Client: The target is a GNAT family acetyltransferase from Lentilactobacillus.

Target sequence: MAEVNIRVAEPEDAKDILNLLRQLETESDTFLVDADLSQITAEMEAHQIELINQTRTNFLGVAEYDGQLIGIVTVDEVDQNGEVGIAVLNEFQQNGIATALLDMSIDWAENYSQLTELILSVYVDNIAAVKLYRNFNFEVIATVSAKRAQYQMKRQLKKA

Starting binder: MPTLEDLRELVDELFELYFEYLRASPEERREIAEEIRELRREIRAAARELMAQTGRGIIIILPQPPEDPNGEPYLTIMIEGGV

The two are predicted to dock like this:
Amino acid sequence: MAEVNIRVAEPEDAKDILNLLRQLETESDTFLVDADLSQITAEMEAHQIELINQTRTNFLGVAEYDGQLIGIVTVDEVDQNGEVGIAVLNEFQQNGIATALLDMSIDWAENYSQLTELILSVYVDNIAAVKLYRNFNFEVIATVSAKRAQYQMKRQLKKA
Amino acid sequence: MPTLEDLRELVDELFELYFEYLRASPEERREIAEEIRELRREIRAAARELMAQTGRGIIIILPQPPEDPNGEPYLTIMIEGGV
């Protein structure tokens, strides 16, 4: 029986991460935006992961099932805050994977990062995601009103 | 209201700054890094607005200046609207 492995991304994951991003764009309502560097970026992606893993501001984690990457978490530094992004392939949603990815990223942010807060945006109508973030002590700080409304949410980080 | 094409143009501008950063002297890099950080903030705001208008998530690959102005810049993955 295969198990889901929640782990930090490694340089060897480079091609599989790029494939995961393209699959997320294909199977969900997601735009993938890259620049004219996509060919060069793909060739050097392993180096980029190596650089990210040396930072105290950015984090890249993955979920692996049966040799396939099925989910990703990022923490992207913005003015001492970390913006969290999580995406899981449709087939694997509702299996606690987003919970595990978020938990890992918060553990990193509190124990290894220089960040003071985590922030994120989530659609108001994504009830499961909103519930997940509230369970991890994110609080709504703003609502962006539009065709599809979003919450902006934040939590403080407990530093050692 | 930003369109997807507006967002792509901003990302293209950011990559131009990234290449300028790579060619620059250490003194010039401090100013360029600040321009990169400002444009990243603009891109993030545009992406969130586009998500709100379209209901679609956005994944963007973006350059980030290093903490150390003499360090090597790297590419990050910005994910908006996922779970």

Consultant: Every structure and binding outcome here is a computed prediction, not a laboratory measurement.

Client: Is D12L+R40Y a gain or a loss for binding, in your view?

Consultant: A predicted loss. On binder helix 1, L12 settles against target A35, but on helix 2, Y40 gives up arginine's salt bridge to target D76 and only grazes it. Binder R44 loses its D76 bridge too. Leaving that acid without its positive partners may outweigh the added packing.

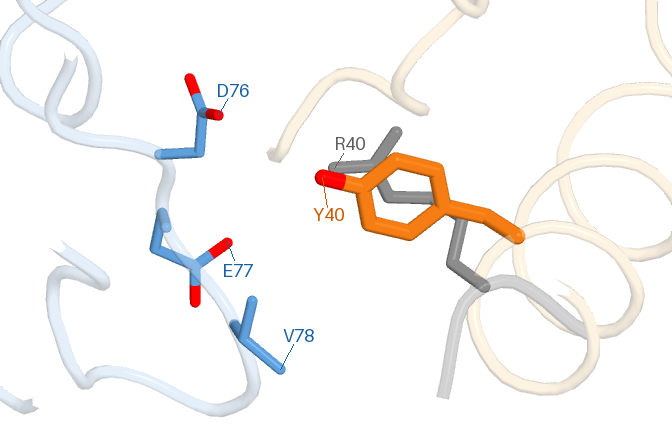
R40Y near target D76, E77 and V78, with the old side chain gray, the new one orange and target residues blue. Throughout, dashed lines are the polar contacts of just the one model drawn; the text follows the consensus of the predictions, so the two can differ.

Client: Sort L4F+R40A+I77F: stronger binder, weaker binder, or no change.

Consultant: Weaker binder, as modelled. Binder F4 still meets target F31. On strand 2, F77 keeps target L21 but trades packing against T74 for E45 and L60. Binder A40 has no steady partner, and the bridges to target D76 vanish again, a plausible cause, though the bulkier rings could contribute.

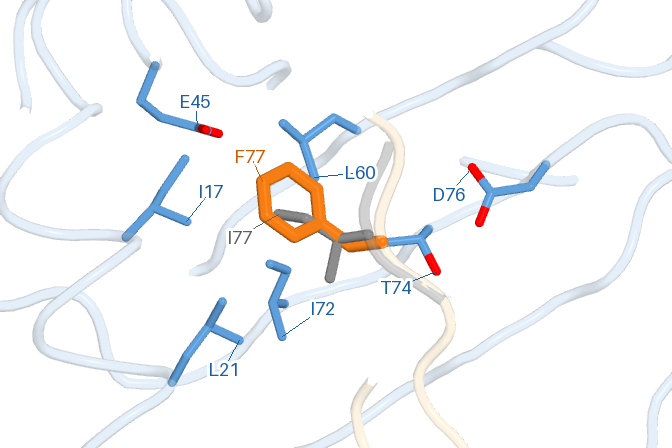
I77F among target L21, E45, L60 and T74.

Client: What does E72Y+G82V do to affinity?

Consultant: Nothing meaningful; predicted affinity holds steady. In the binder's loops, Y72 stays against target L51 but drops the hydrogen bond to H47, while V82 adds contact with target T30 and A87. Binder R40 also loses its bridge, so gains and losses may cancel.

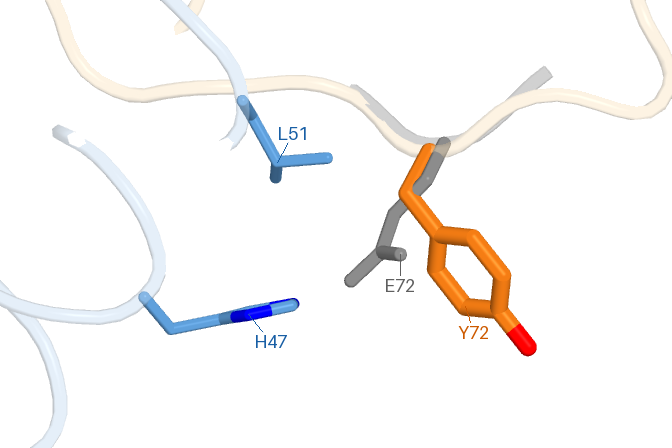
E72Y beside target H47 and L51.

Client: I'm thinking about R8K+E80N. Worth it?

Consultant: Not for binding; no change is expected. Binder position 8 only brushes target V33 either way. On strand 2, N80 removes a negative charge near target E83, which sounds helpful, but forms no firm contact there.

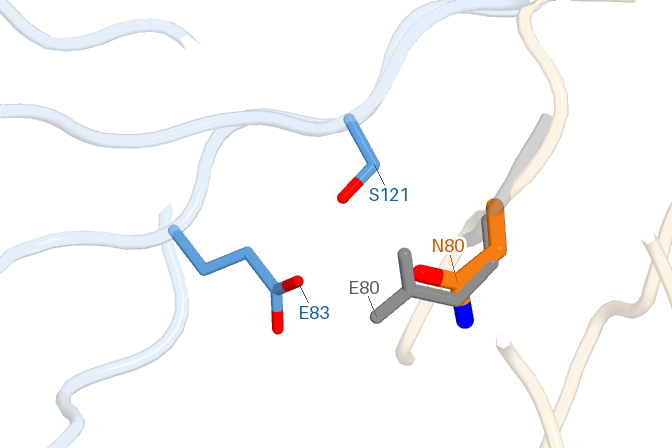
E80N near target E83 and S121.

Client: Would you call G57R+I58L a gain or a loss?

Consultant: Neither; the prediction is a wash. On binder strand 1, R57 keeps the backbone hydrogen bonds to target D29 and F31 and adds contact with T30 and A87. Binder L58 rests on target F31 as isoleucine does. This stretch may rely mostly on backbone pairing.

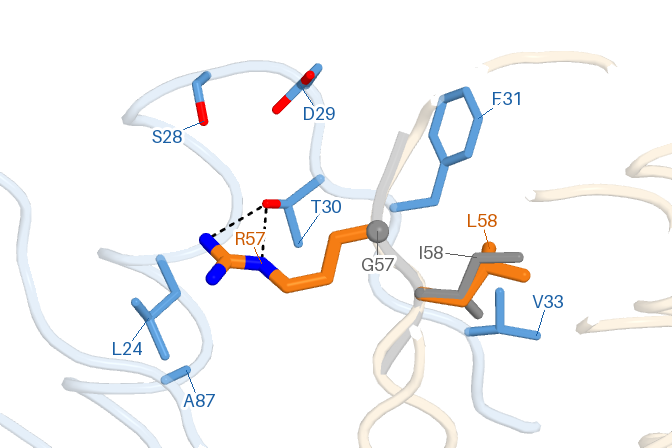
G57R+I58L with target D29, T30, F31 and A87.

Client: Where does V11I+I60M+Y74F belong: stronger, weaker or unchanged?

Consultant: Stronger, by prediction, and this design becomes the incumbent. On binder strand 2, F74 sheds tyrosine's hydrogen bond to target N58 but stays nestled against L51, I52, T55 and N58, a partly greasy patch that plausibly suits a plain ring. Binder I11 shifts from target V33 to D34, while binder M60 leaves V33 and only skims D34. Binder R8 gains a salt bridge to that same acid, though R40 loses its own. No single swap can take the credit.

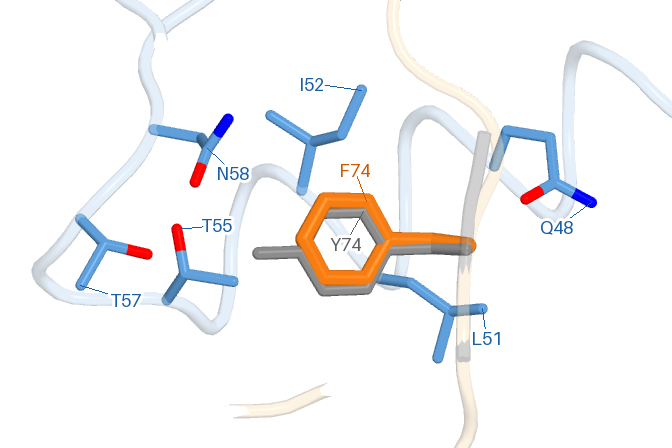
Y74F among target L51, I52, T55 and N58.

Client: How does adding R44H+M78V affect the incumbent's affinity?

Consultant: It raises predicted affinity, so both swaps join the incumbent. On binder helix 2, H44 replaces a salt bridge to target E83 with a hydrogen bond to D76, and lies against target V78 and E83. The binder's own V78 sits against D76, which methionine hardly reaches. Binder R40 also regains its D76 bridge and bonds to the backbone of target E77. Together the swaps seem to fit this acidic patch better.

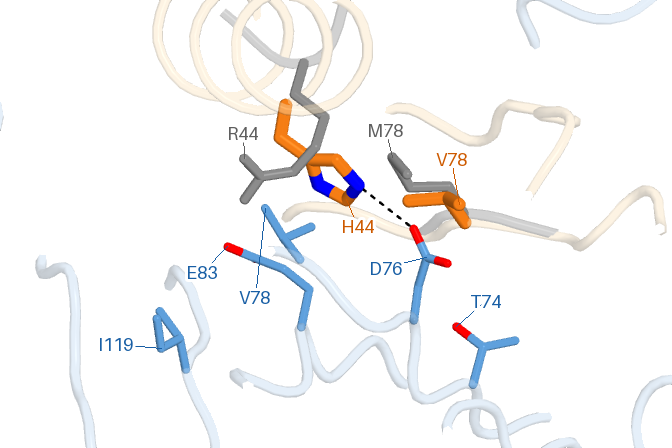
R44H+M78V beside target D76, V78 and E83.

Client: Is R48H+E67V+E72I worth making?

Consultant: Probably not; binding is predicted to fall. On binder helix 2, the shorter H48 keeps just a hydrogen bond to target E83, losing the salt bridge and the contacts with S121 and Q150. In the binder's loop, V67 and I72 forfeit hydrogen bonds to target Q114 and H47, respectively. Any of these losses could matter.

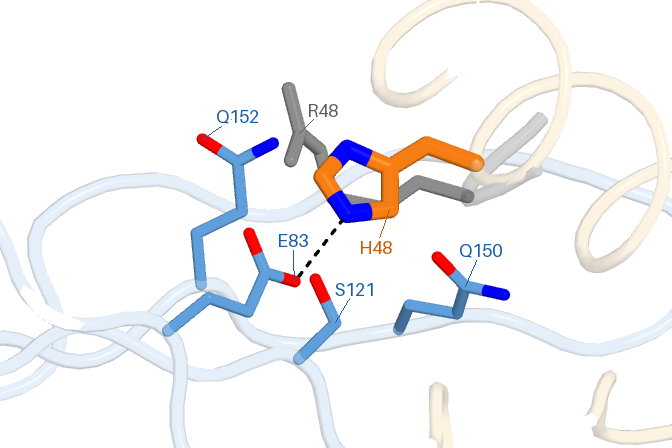
R48H near target E83, S121 and Q150.

Client: Do you see R40K+E49D+E72A as a gain or a loss?

Consultant: A loss, on the predictions. Binder K40 preserves arginine's links to target D76 and E77, and binder D49 loses only a faint touch on target Q150. Binder A72 keeps target L51 but cannot bond to H47. Since the E72Y design loses that bond harmlessly, the contacts offer no clear explanation.

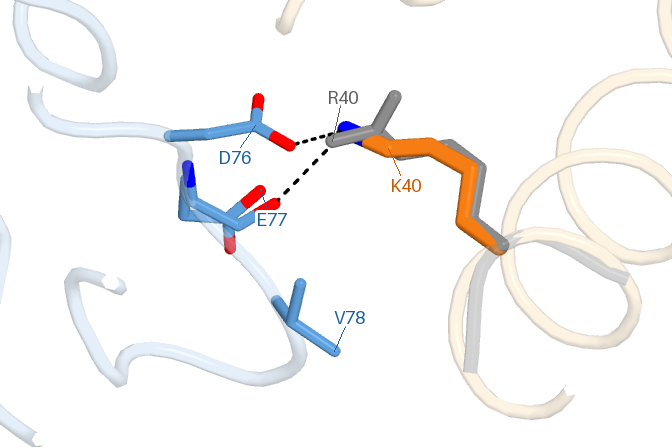
R40K beside target D76, E77 and V78.

Client: Which bin for R40G+I61K: stronger, weaker or no change?

Consultant: Weaker is the prediction. On binder strand 1, K61 retains target I40 and adds a salt bridge to E45. But binder G40 abandons target D76 and E77, and binder H44 and Q64 lose their bonds to D76 as well. That unravelling may be responsible, and glycine may also loosen the helix.

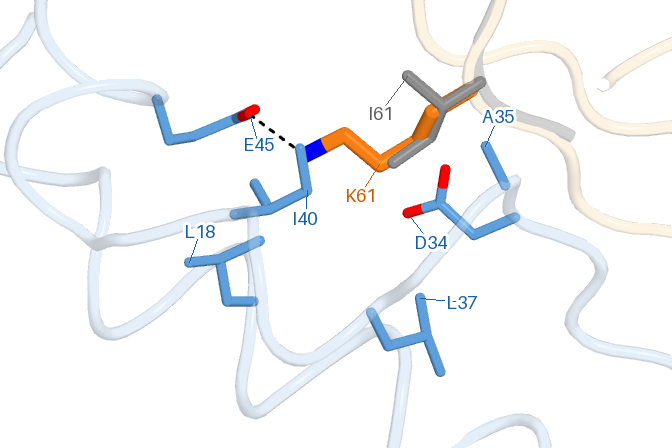
I61K near target L37, I40 and E45.

Client: What happens to affinity with H44R+G55P?

Consultant: It is predicted to drop. Binder R44 bridges to target D76 and E83, yet its helix neighbours R40, R41 and R48 each lose some contact. In the following loop, P55 loses glycine's backbone bond to target Y123. Proline's rigidity may be at fault, or the longer arginine may unsettle its neighbours.

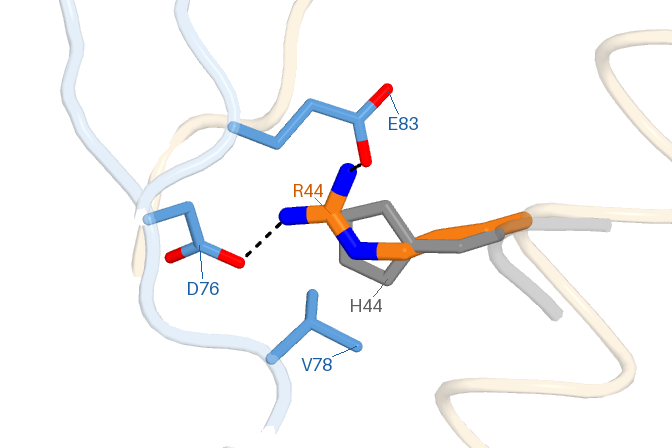
H44R with target D76, V78 and E83.

Client: I'm considering I58M+G82S+V83A. Any benefit?

Consultant: None is expected for binding. Binder position 58 remains marginal beside target F31. At the binder's tail, S82 gains a hydrogen bond to target Y133, while the smaller A83 loses target A129 but keeps its backbone bond to I86. That looks like an even trade.

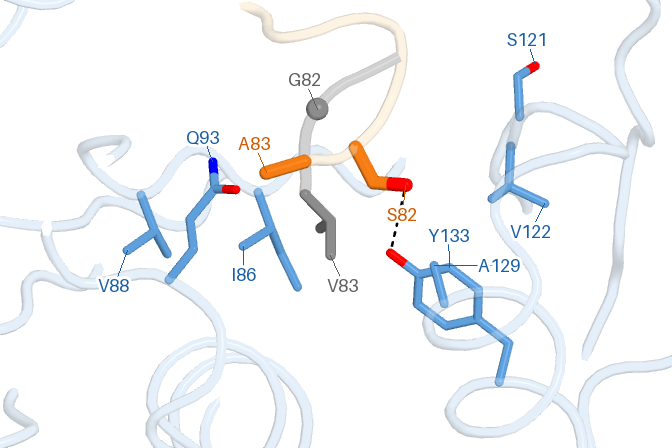
G82S+V83A near target I86, A129 and Y133.

Client: Is H44N+T76N a gain or a loss?

Consultant: A computed loss. Binder N44 bonds to target E83 but gives up histidine's bond to D76 and its snug fit against target V78 and E83. On strand 2, N76 bonds to target N58 and D76, while binder Q64 loses its bonds to target D76 and E77. The new polar links may be poor substitutes for the old arrangement.

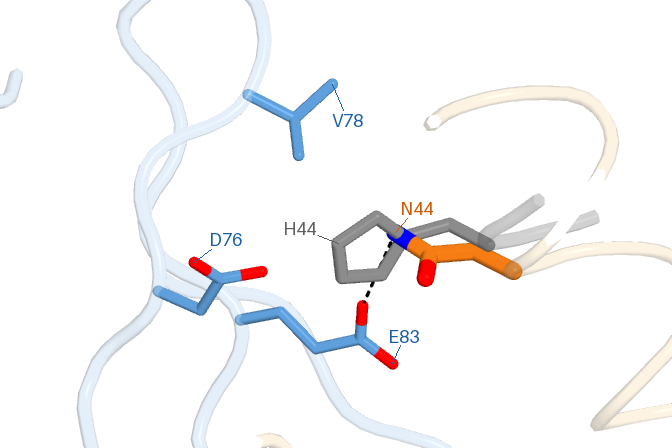
H44N beside target D76, V78 and E83.

Client: Sort Q53R+L75I: stronger, weaker or no change.

Consultant: No change is predicted. On binder helix 2, position 53 stays at the fringe of target A146 and K147. On strand 2, I75 reproduces leucine's backbone bond and packing with target Q48, as a similar hydrophobic residue readily can.

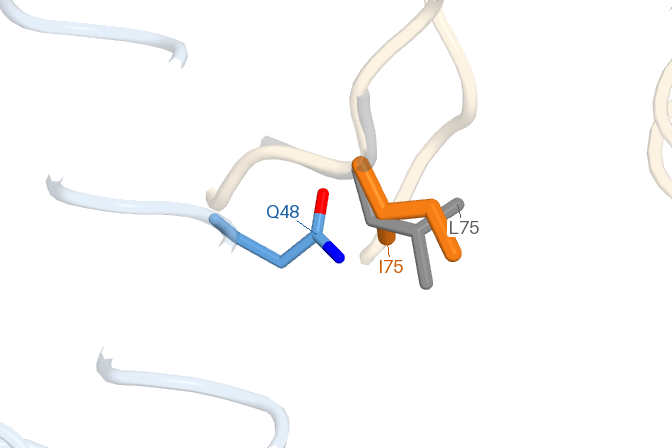
L75I beside target Q48.

Client: What does R41Y+V83I do to affinity?

Consultant: Modelled affinity holds steady. The binder's larger I83 reaches beyond target A129 to A87, A98 and Y133. Meanwhile binder Y41 exchanges a salt bridge with target D79 for contact with target V78. Fuller packing at the tail may offset the lost charge pair, or neither may matter much.

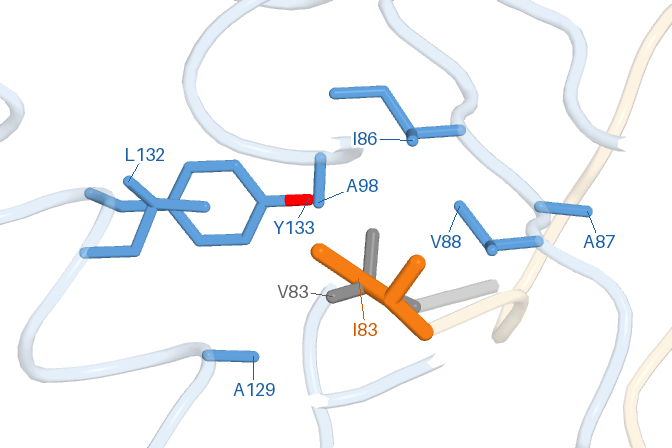
V83I among target I86, A87, A98, A129 and Y133.

Client: How about H44R+E80M. Worth it?

Consultant: Not for binding; it is expected to match the incumbent. Binder R44 again bridges to target D76 and E83, while binder M80 replaces a like charge near E83 with an uncharged contact. Set beside H44R+G55P, this suggests either that proline does the harm there or that methionine compensates here.

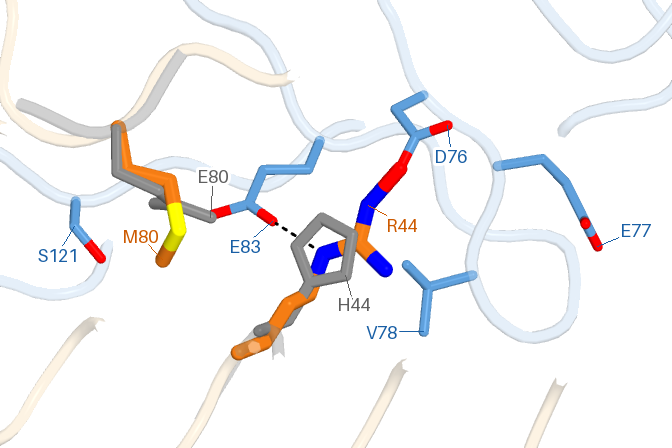
H44R+E80M with target D76, V78, E83 and S121.

Client: Which design comes out best overall?

Consultant: The incumbent carrying V11I+R44H+I60M+Y74F+M78V. It is predicted to bind far better than the start, with a confidently modelled interface.

Its sequence is: MPTLEDLRELIDELFELYFEYLRASPEERREIAEEIRELRREIHAAARELMAQTGRGIIMILPQPPEDPNGEPFLTIVIEGGV

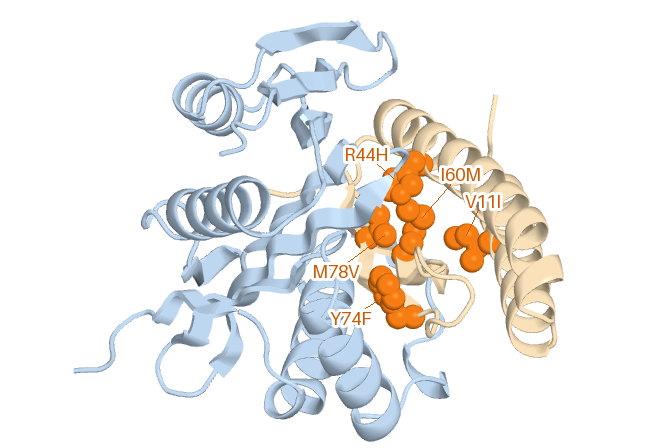
The final complex, with the target pale blue, the binder pale orange and side chains that differ from the start as orange spheres.

Client: So what does this target want from a binder?

Consultant: The predictions favor positive and hydrogen-bonding side chains on binder helix 2, facing the target's acidic D76, D79 and E83. Binder R40, H44 and R48 serve there, with V78 alongside, while R41 appears more replaceable. On helix 1, R8 pairs with target D34.

They also favor hydrophobic side chains on the binder's strands: F74 against target L51 and I52, and I59 and I77 around target L21. Backbone bonds hold binder positions 57, 75 and 83, which tolerate the side chains tried.

Avoid replacing binder R40: every design that does so fares worse, even with lysine, though always alongside other swaps. The same caveat applies to avoiding H44N, R48H and G55P. Above all, an added contact does not ensure stronger predicted binding, especially when the network around target D76 frays.